# Side-chain edits at a minibinder's interface with a Bacillaceae transposase family protein

The target is a transposase family protein from Bacillaceae, and the sequence used here may represent just one domain. The site spans helices, strands and loops, and mixes hydrophobic and charged side chains. The binder is a 65-residue minibinder with two helices joined by a loop.

Target sequence: MNCTQNRKIEQVTDQTLVIGMDIAKQKHFAAMVDARGRELKKRFPVFQSRAGFEQFYALIQEAMREFGKTEVIVGIEPTGHYWLNLAYFLEEKGIPLVMVNPMHVKRSKELDDNLPTKHDAKDALVIARLVKDGRFSYPPAFSTRWKRNCGQEARFESH

Starting binder sequence: QKEELKRVEKEFEEVYEENKEFYNKVESQSPDKDDWSDEDLERLWNFALTLFRLFAEIQALKRQL

Structure prediction before any mutation:
């Protein structure tokens, strides 16, 4: 049973770095927003490689420090299979991953007639804002720190 | 617990291949994701939910080993 959207919205606080990722074969795009959905920095590529994922992790740590965030959540639109290597990497780093329904992404884009230019990673920003609004799913009950009951926050822990 | 992990990994591989085949079919017929039908998106979403569940189960089982 999934948590209600209201409980999921409550998990995104002023301390949460919210990340949306547009998944692709070789180059993903990431957008970082705060709890109000405000974009915190220019969207950036994340290459489908260990080196690209390690650079992504470093950028997350830098953004958390720069914007005073103590928690992070990464959301994806999981169409196809290219998201799985990212999922393995995020699990290794202890970063929560959640999924956004592609139907919600499609509807959100249809309601916004004036999307940014087509070379921007506009889908990443849409996904980030859906996550901020609690429009996502967690893995089922036996997942470890990813499956929190509604009302628990995913946290980024520094070493 | 190694036998349970192997069973779940095999199921994951089977679902992964079905998902990959369906995704490739949809993409080849219509490369622009914005044009994909609601029915195709729903099926891709159901694949994603299953894979996410199995992924989480695999990670949990690996931690027990």
């Amino acid at each position: 049973m999934n948590c209600t959207q209201n409980r999921k919205i409550e998990q995104v606080t002023d301390q949460t770095l919210v990340i949306g990722m547009d998944i692709a074969k070789q180059k993903h795009f990431a957008a970082m927003v705060d709890a109000r959905g405000r974009e915190l920095k220019k969207r950036f590529p994340v290459f489908q490689s260990r080196a690209g994922f390690e650079q992504f992790y470093a950028l997350i740590q830098e953004a958390m420090r720069e914007f005073g965030k103590t928690e992070v959540i990464v959301g994806i639109e999981p169409t196809g299979h290219y998201w799985l290597n990212l999922a393995y990497f995020l699990e290794e780093k202890g970063i929560p991953l959640v999924m956004v329904n592609p139907m919600h992404v499609k509807r959100s884009k249809e309601l916004d007639d004036n999307l940014p230019t087509k070379h921007d990673a506009k889908d990443a920003l849409v996904i980030a804002r859906l996550v901020k609004d609690g429009r996502f799913s967690y893995p089922p009950a036996f997942s470890t720190r990813w499956k929190r009951n509604c009302g628990q926050e995913a946290r980024f822990e520094s070493h | 617990q190694k036998e349970e992990l192997k069973r779940v990994e095999k199921e994951f591989e089977e679902v992964y291949e079905e998902n990959k085949e369906f995704y490739n079919k949809v993409e080849s017929q219509s490369p622009d994701k914005d044009d994909w039908s609601d029915e195709d998106l729903e099926r891709l979403w159901n694949f994603a939910l299953t894979l996410f569940r199995l992924f989480a189960e695999i990670q949990a089982l690996k931690r027990q080993l």

All structures and effects described here come from prediction, and no binding has been measured. Each candidate is compared with the parent sequence, meaning the best design up to that point. Edits are always to the binder, and residues numbered above 65 always belong to the target.

## Helix 1 and the far end of helix 2

The edit Y23->L replaces a helix 1 tyrosine that rests against target loop residues T79, G80 and Y82. Its predicted effect on binding is neutral, and the parent sequence stays. Leucine reaches only G80, and binder N19 and K20 lose their hold on the loop. Binder K33 gains a hydrogen bond to T79 and binder F47 meets G80, which may compensate.

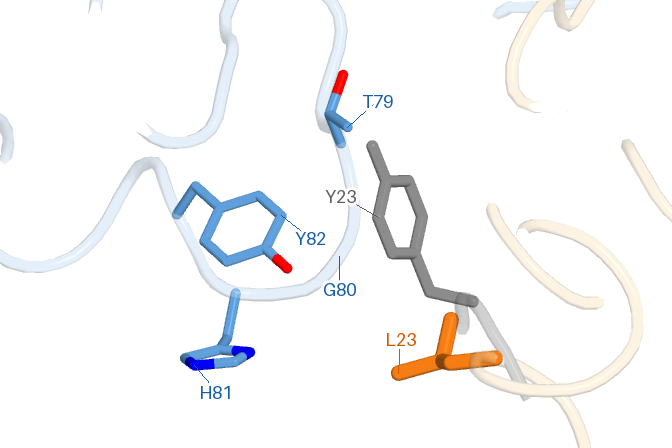
Y23->L beside target T79, G80, H81 and Y82, with the old side chain in gray, the new one in orange and target residues in blue. The close-ups each come from a single predicted structure, whose polar contacts are dashed; a bond that most other predictions lack is treated as absent in the text.

Near the end of helix 2, A60->K lengthens an alanine that grazes target F142. This candidate and the parent sequence are predicted to bind about equally, so the edit is dropped. The lysine makes no lasting contact and probably faces solvent.

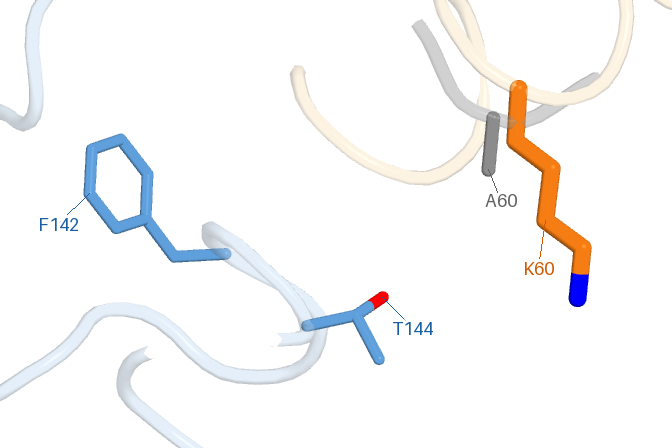
A60->K with target F142 and T144.

## The middle of helix 2

L51->Y changes a leucine that sits against target W83. Predicted affinity falls, and the parent sequence is retained. Tyrosine touches both W83 and L84, but binder F12 loses L84, F52 loses Y138 and F55 loses A87. Although some new contacts form nearby, the larger ring may disturb neighbors that already fit well.

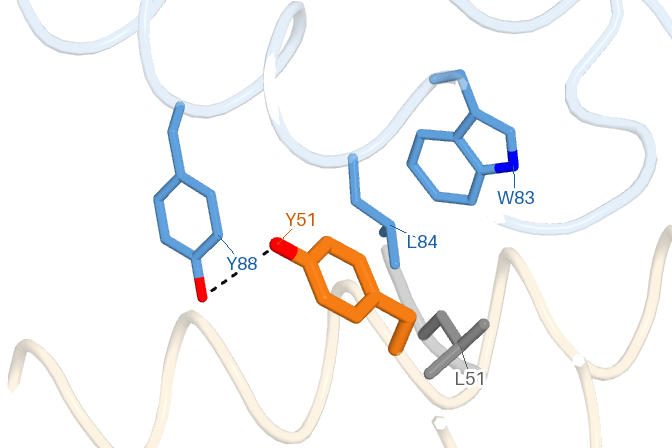
L51->Y with target W83, L84 and Y88.

S37->Q/L51->K alters the same leucine along with a loop serine that has no stable target contact. Introduced into the parent sequence, the pair produces a predicted loss in binding and is set aside. Binder Q37 brushes target K106. K51 still lies against W83 and hydrogen bonds to the G80 backbone, while binder N19 loses its own bond there. Placing a charge against a hydrophobic surface is a plausible cost, though the two edits are not separated.

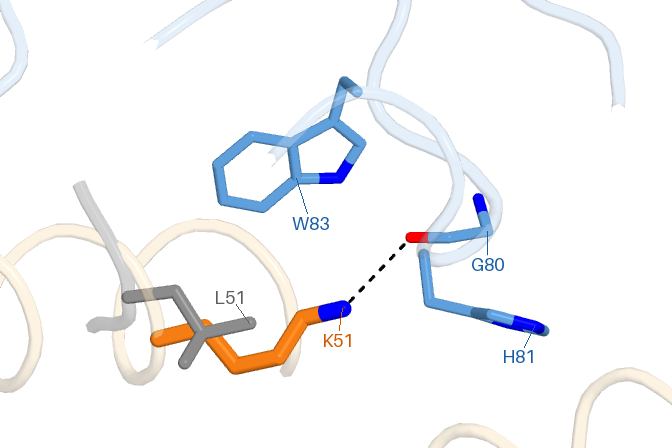
L51->K with target G80, H81 and W83.

W45->Q/R53->V replaces a tryptophan spread across target P78, M99, V100, N101, P102 and S137, and an arginine with no persistent partner. In this candidate the modelled interaction is greatly weakened, and the parent sequence stands. Binder Q45 keeps only N101 and P102, while V53 meets P140. Losing the broad indole surface is the likeliest cause, although a contribution from the valine cannot be excluded.

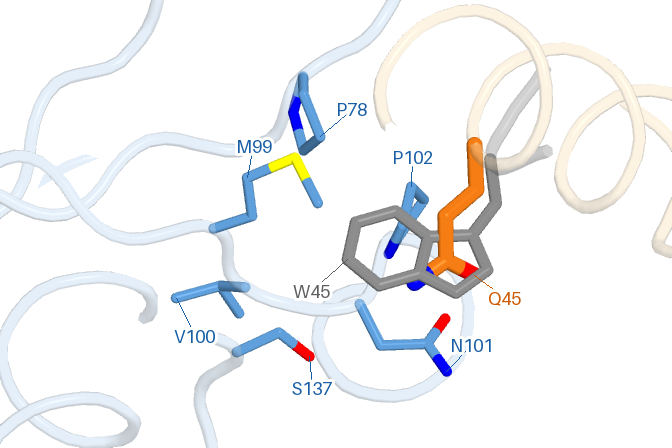
W45->Q with target P78, M99, V100, N101, P102 and S137.

F52->W enlarges a ring that contacts target W83, L97, V98, M99, Y138 and P139. Predicted target engagement is comparable to that of the parent sequence, which is kept. Tryptophan gives up W83 and L97 and reaches F142, apparently exchanging one hydrophobic surface for another.

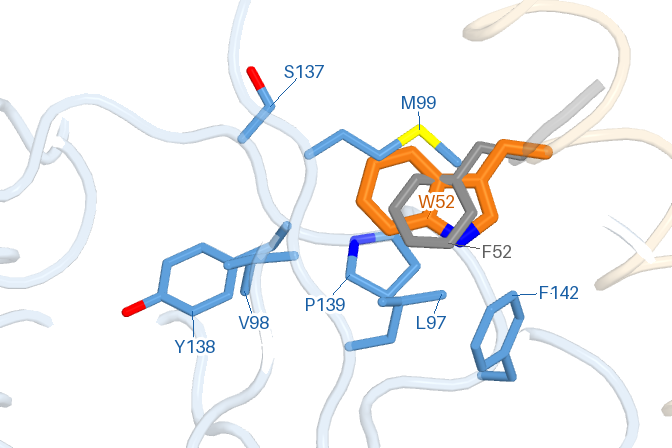
F52->W with target L97, V98, M99, S137, Y138, P139 and F142.

## The connecting loop and both ends of helix 2

S37->Y puts an aromatic ring in place of the loop serine that lacks a target partner. The computed effect on binding is neutral, and the edit is not adopted. Tyrosine finds no steady partner either, suggesting that this position lies outside the interface.

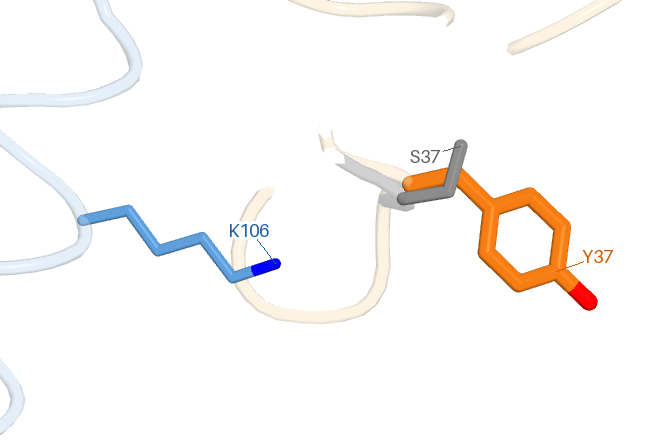
S37->Y near target K106.

W45->Y/Q59->V changes the tryptophan that covers target P78, M99 to P102 and S137, plus a glutamine lying against Y88 and E91. The candidate is expected to bind about as well as the parent sequence and does not replace it. Binder Y45 loses P78 but still covers M99 to P102 and hydrogen bonds to S137, while V59 keeps E91. Set beside the glutamine candidate at position 45, this suggests that an aromatic face matters more than tryptophan itself.

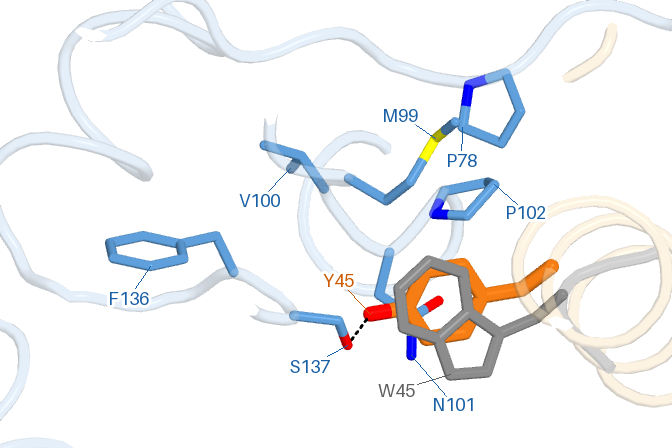
W45->Y with target P78, M99, V100, N101, P102, F136 and S137.

Early in helix 2, L41->W enlarges a leucine touching target M103. Predicted affinity holds steady, leaving the parent sequence in place. Tryptophan adds P102, but binder K33 loses its salt bridges to target D22 and E77, and the backbone of binder W36 loses its hydrogen bond to K106. The extra packing may be paid for by a less well anchored loop.

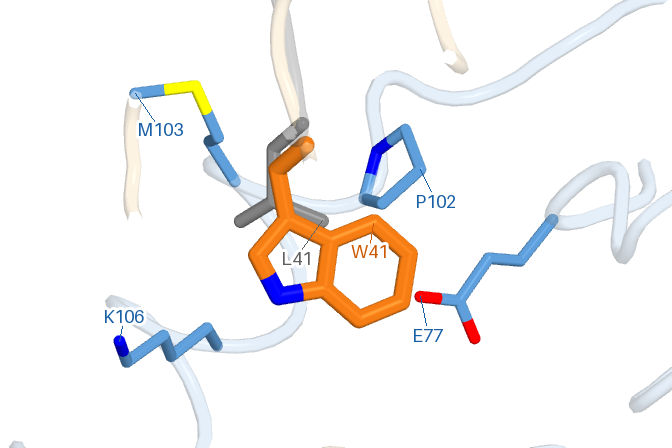
L41->W with target E77, P102, M103 and K106.

A60->I places a branched hydrophobic residue where alanine skims target F142. It produces no net change in predicted binding and is not carried forward. Like lysine, isoleucine makes no lasting contact, so position 60 seems poorly placed to reach the target. Binder R63 loses its salt bridge to E91 without evident cost.

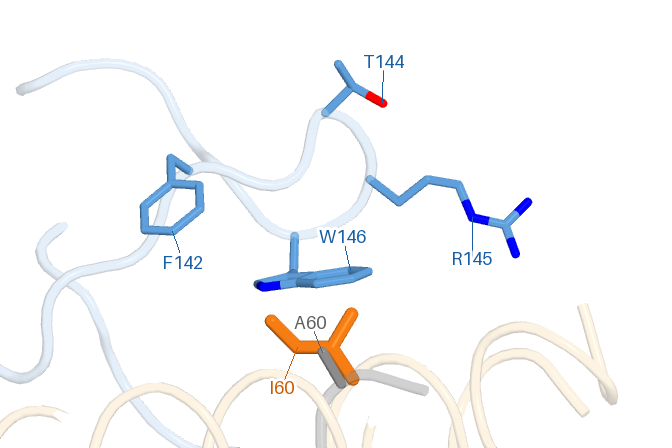
A60->I with target F142, T144, R145 and W146.

## The helix 1 aromatics and the face toward target P139

Y16->H shrinks a helix 1 ring that lies against target H81 and L84. The modelled interaction is preserved, and the parent sequence continues unchanged. Histidine touches the same residues, so a smaller ring appears sufficient.

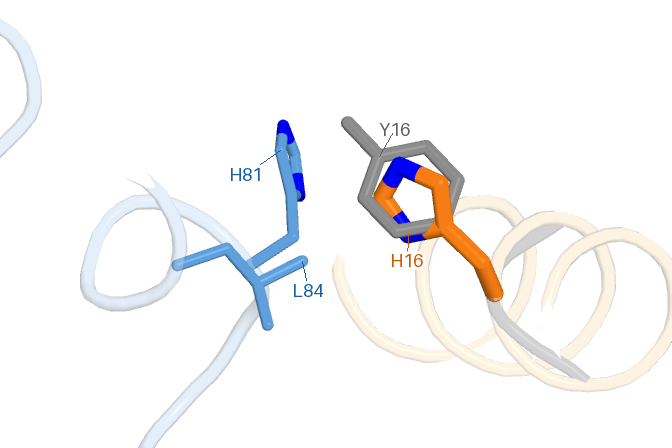
Y16->H with target H81 and L84.

F12->R/L49->W replaces a helix 1 phenylalanine resting on target L84 and a helix 2 leucine in faint contact with S137. Predicted engagement is reduced relative to the parent sequence, and both edits are discarded. Binder R12 makes no stable contact, while W49 spreads over M99, S137, P139 and P140. Binder F52, F55 and Q59 lose Y138, A87 and E91, respectively. The cost could come from uncovering L84, from the tryptophan shifting helix 2, or from both.

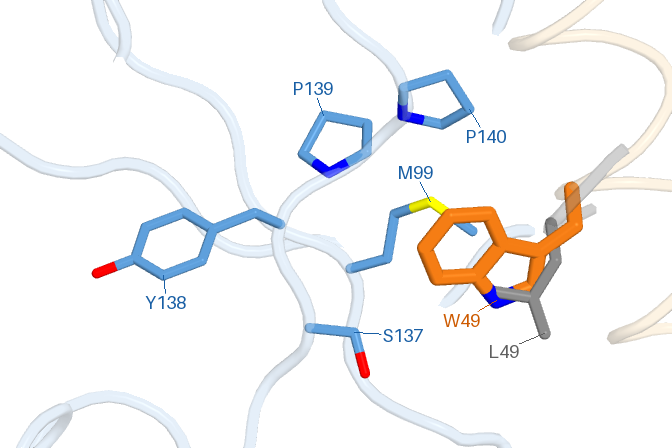
L49->W with target M99, S137, Y138, P139 and P140.

F52->H/A56->L changes the phenylalanine that contacts target W83, L97 to M99, Y138 and P139, and an alanine one turn along that just reaches P139. The predicted effect on binding is an improvement, and this candidate becomes the parent sequence. Binder H52 keeps M99, Y138 and P139, L56 covers Y138, P139 and F142, and R53 now meets P139. The smaller ring may leave room for leucine to settle on this hydrophobic patch, but neither edit is tested alone.

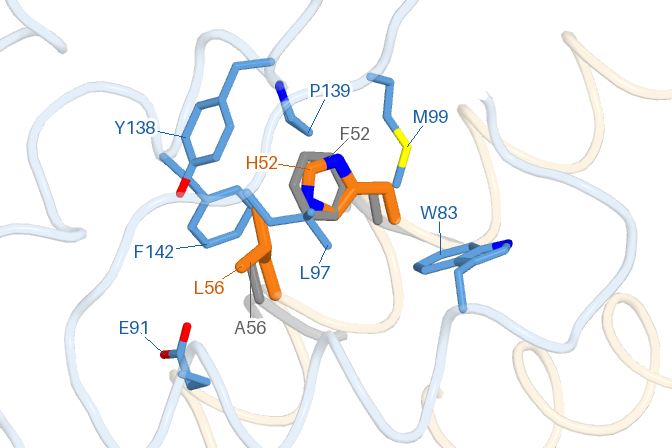
F52->H/A56->L with target W83, E91, L97, M99, Y138, P139 and F142.

## Flanking polar residues and the helix 2 contact face

D38->A/K62->A removes two charges from helix 2. The aspartate touches target M103 and forms a salt bridge with K106, whereas the lysine has no regular partner. The candidate and the new parent sequence are predicted to bind similarly, so neither edit is kept. Binder A38 retains M103 without the salt bridge, and A62 stays clear of the target. Water may screen this ion pair enough that it contributes little.

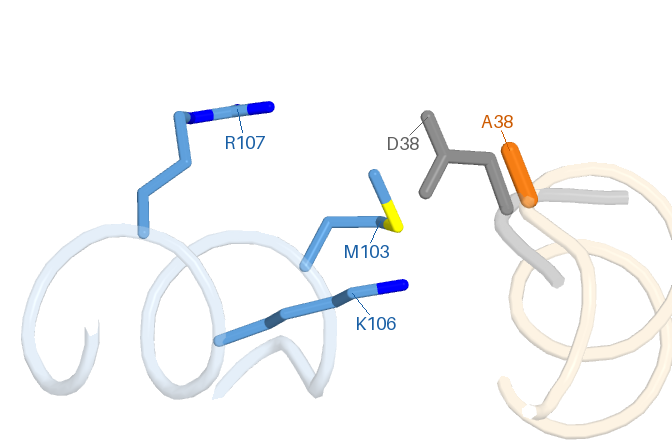
D38->A with target M103, K106 and R107.

In helix 1, N19->T replaces an asparagine that hydrogen bonds to the backbone of target G80. Computed affinity stays level, and the parent sequence remains. Threonine rests against G80 without the bond, which therefore seems replaceable by simple packing.

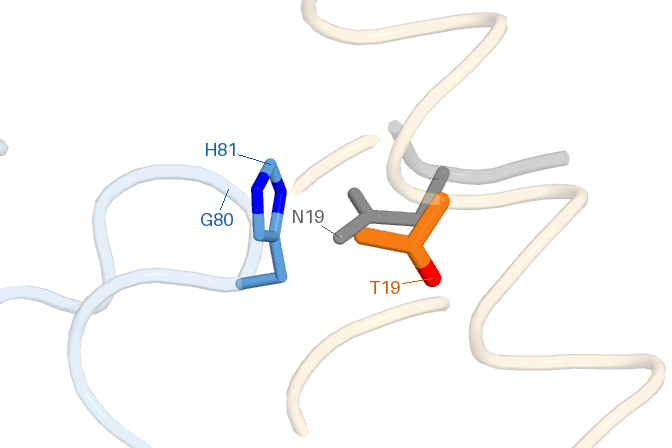
N19->T with target G80 and H81.

A48->G removes a methyl group in helix 2 that presses on target P78. The edit produces a predicted gain in binding and joins F52->H/A56->L in the parent sequence. Glycine only grazes P78 and W83, but binder Y23 gains H81, L44 gains T79 and L49 gains M99. Glycine usually destabilizes a helix, so the likely benefit is a closer approach that lets the surrounding side chains reach the target.

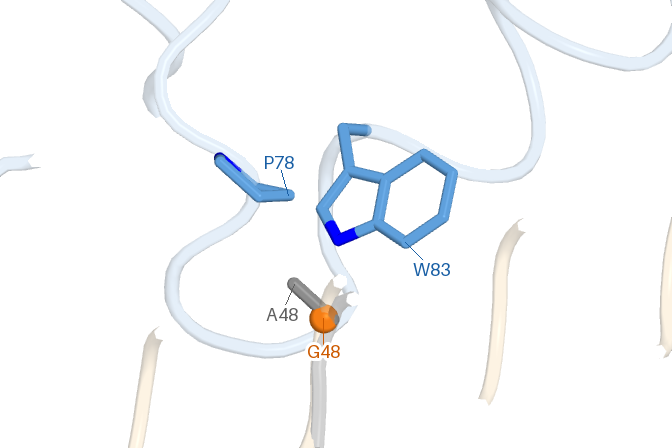
A48->G with target P78 and W83.

R53->L replaces the arginine that now lies against target P139. The modelled interaction keeps about the same strength, and the edit is not taken up. Leucine retains P139 and adds W146 and F156. The contacts do not explain why this added hydrophobic surface brings no gain.

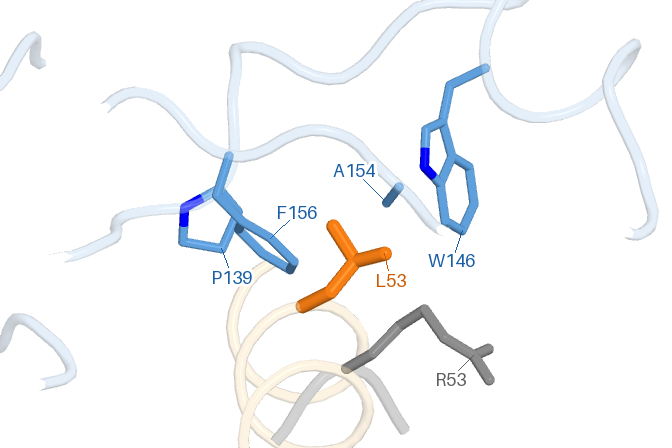
R53->L with target P139, W146, A154 and F156.

## The resulting interface

The best design overall carries A48->G/F52->H/A56->L. It is predicted to bind far better than the starting design, and its interface is modelled with confidence.

Final binder sequence: QKEELKRVEKEFEEVYEENKEFYNKVESQSPDKDDWSDEDLERLWNFGLTLHRLFLEIQALKRQL

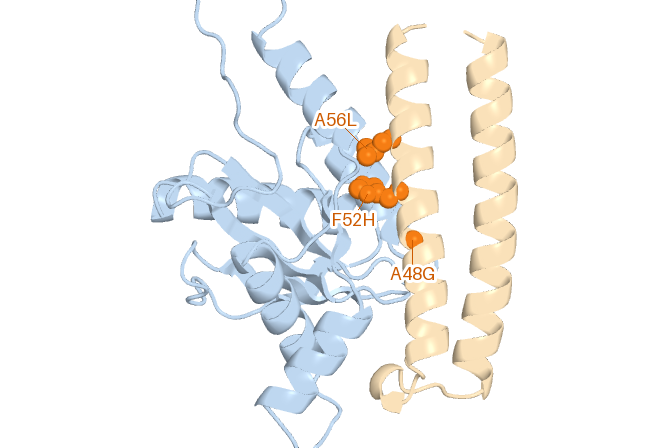
The final complex, with the target in pale blue, the binder in pale orange and the side chains that differ from the start as orange spheres.

## What the target wants from a binder

The predictions favor a closely seated helix 2 with a large aromatic residue at binder position 45, covering target M99 to P102. Tryptophan serves, and tyrosine appears to as well. They favor glycine at 48, opposite P78, and leucine at 51, against W83. Histidine at 52 is favored together with leucine at 56: in the final model, the histidine hydrogen bonds to the L97 backbone and the leucine covers Y138, P139 and F142. Binder F55, never varied, extends this face over A87, Y88 and E91.

Helix 1 covers target T79 to Y82 and L84, tolerating smaller side chains at 16 and 23 and threonine at 19. The binder loop supplies complementary charges, with K33 pairing with target D22, E77 and D123, D32 with K118, and D34 with K109. The salt bridges from binder D38 and R63 each seem dispensable, and positions 37 and 60 offer little in the forms tried.

The predictions argue against tyrosine at 51 and, less certainly because they come with other edits, against lysine at 51 and glutamine at 45. The F12->R/L49->W combination is also disfavored. Added bulk at 41, 49, 51 or 52 comes with lost contacts elsewhere, so the predictions favor side chains sized to let the whole helix lie close to the target.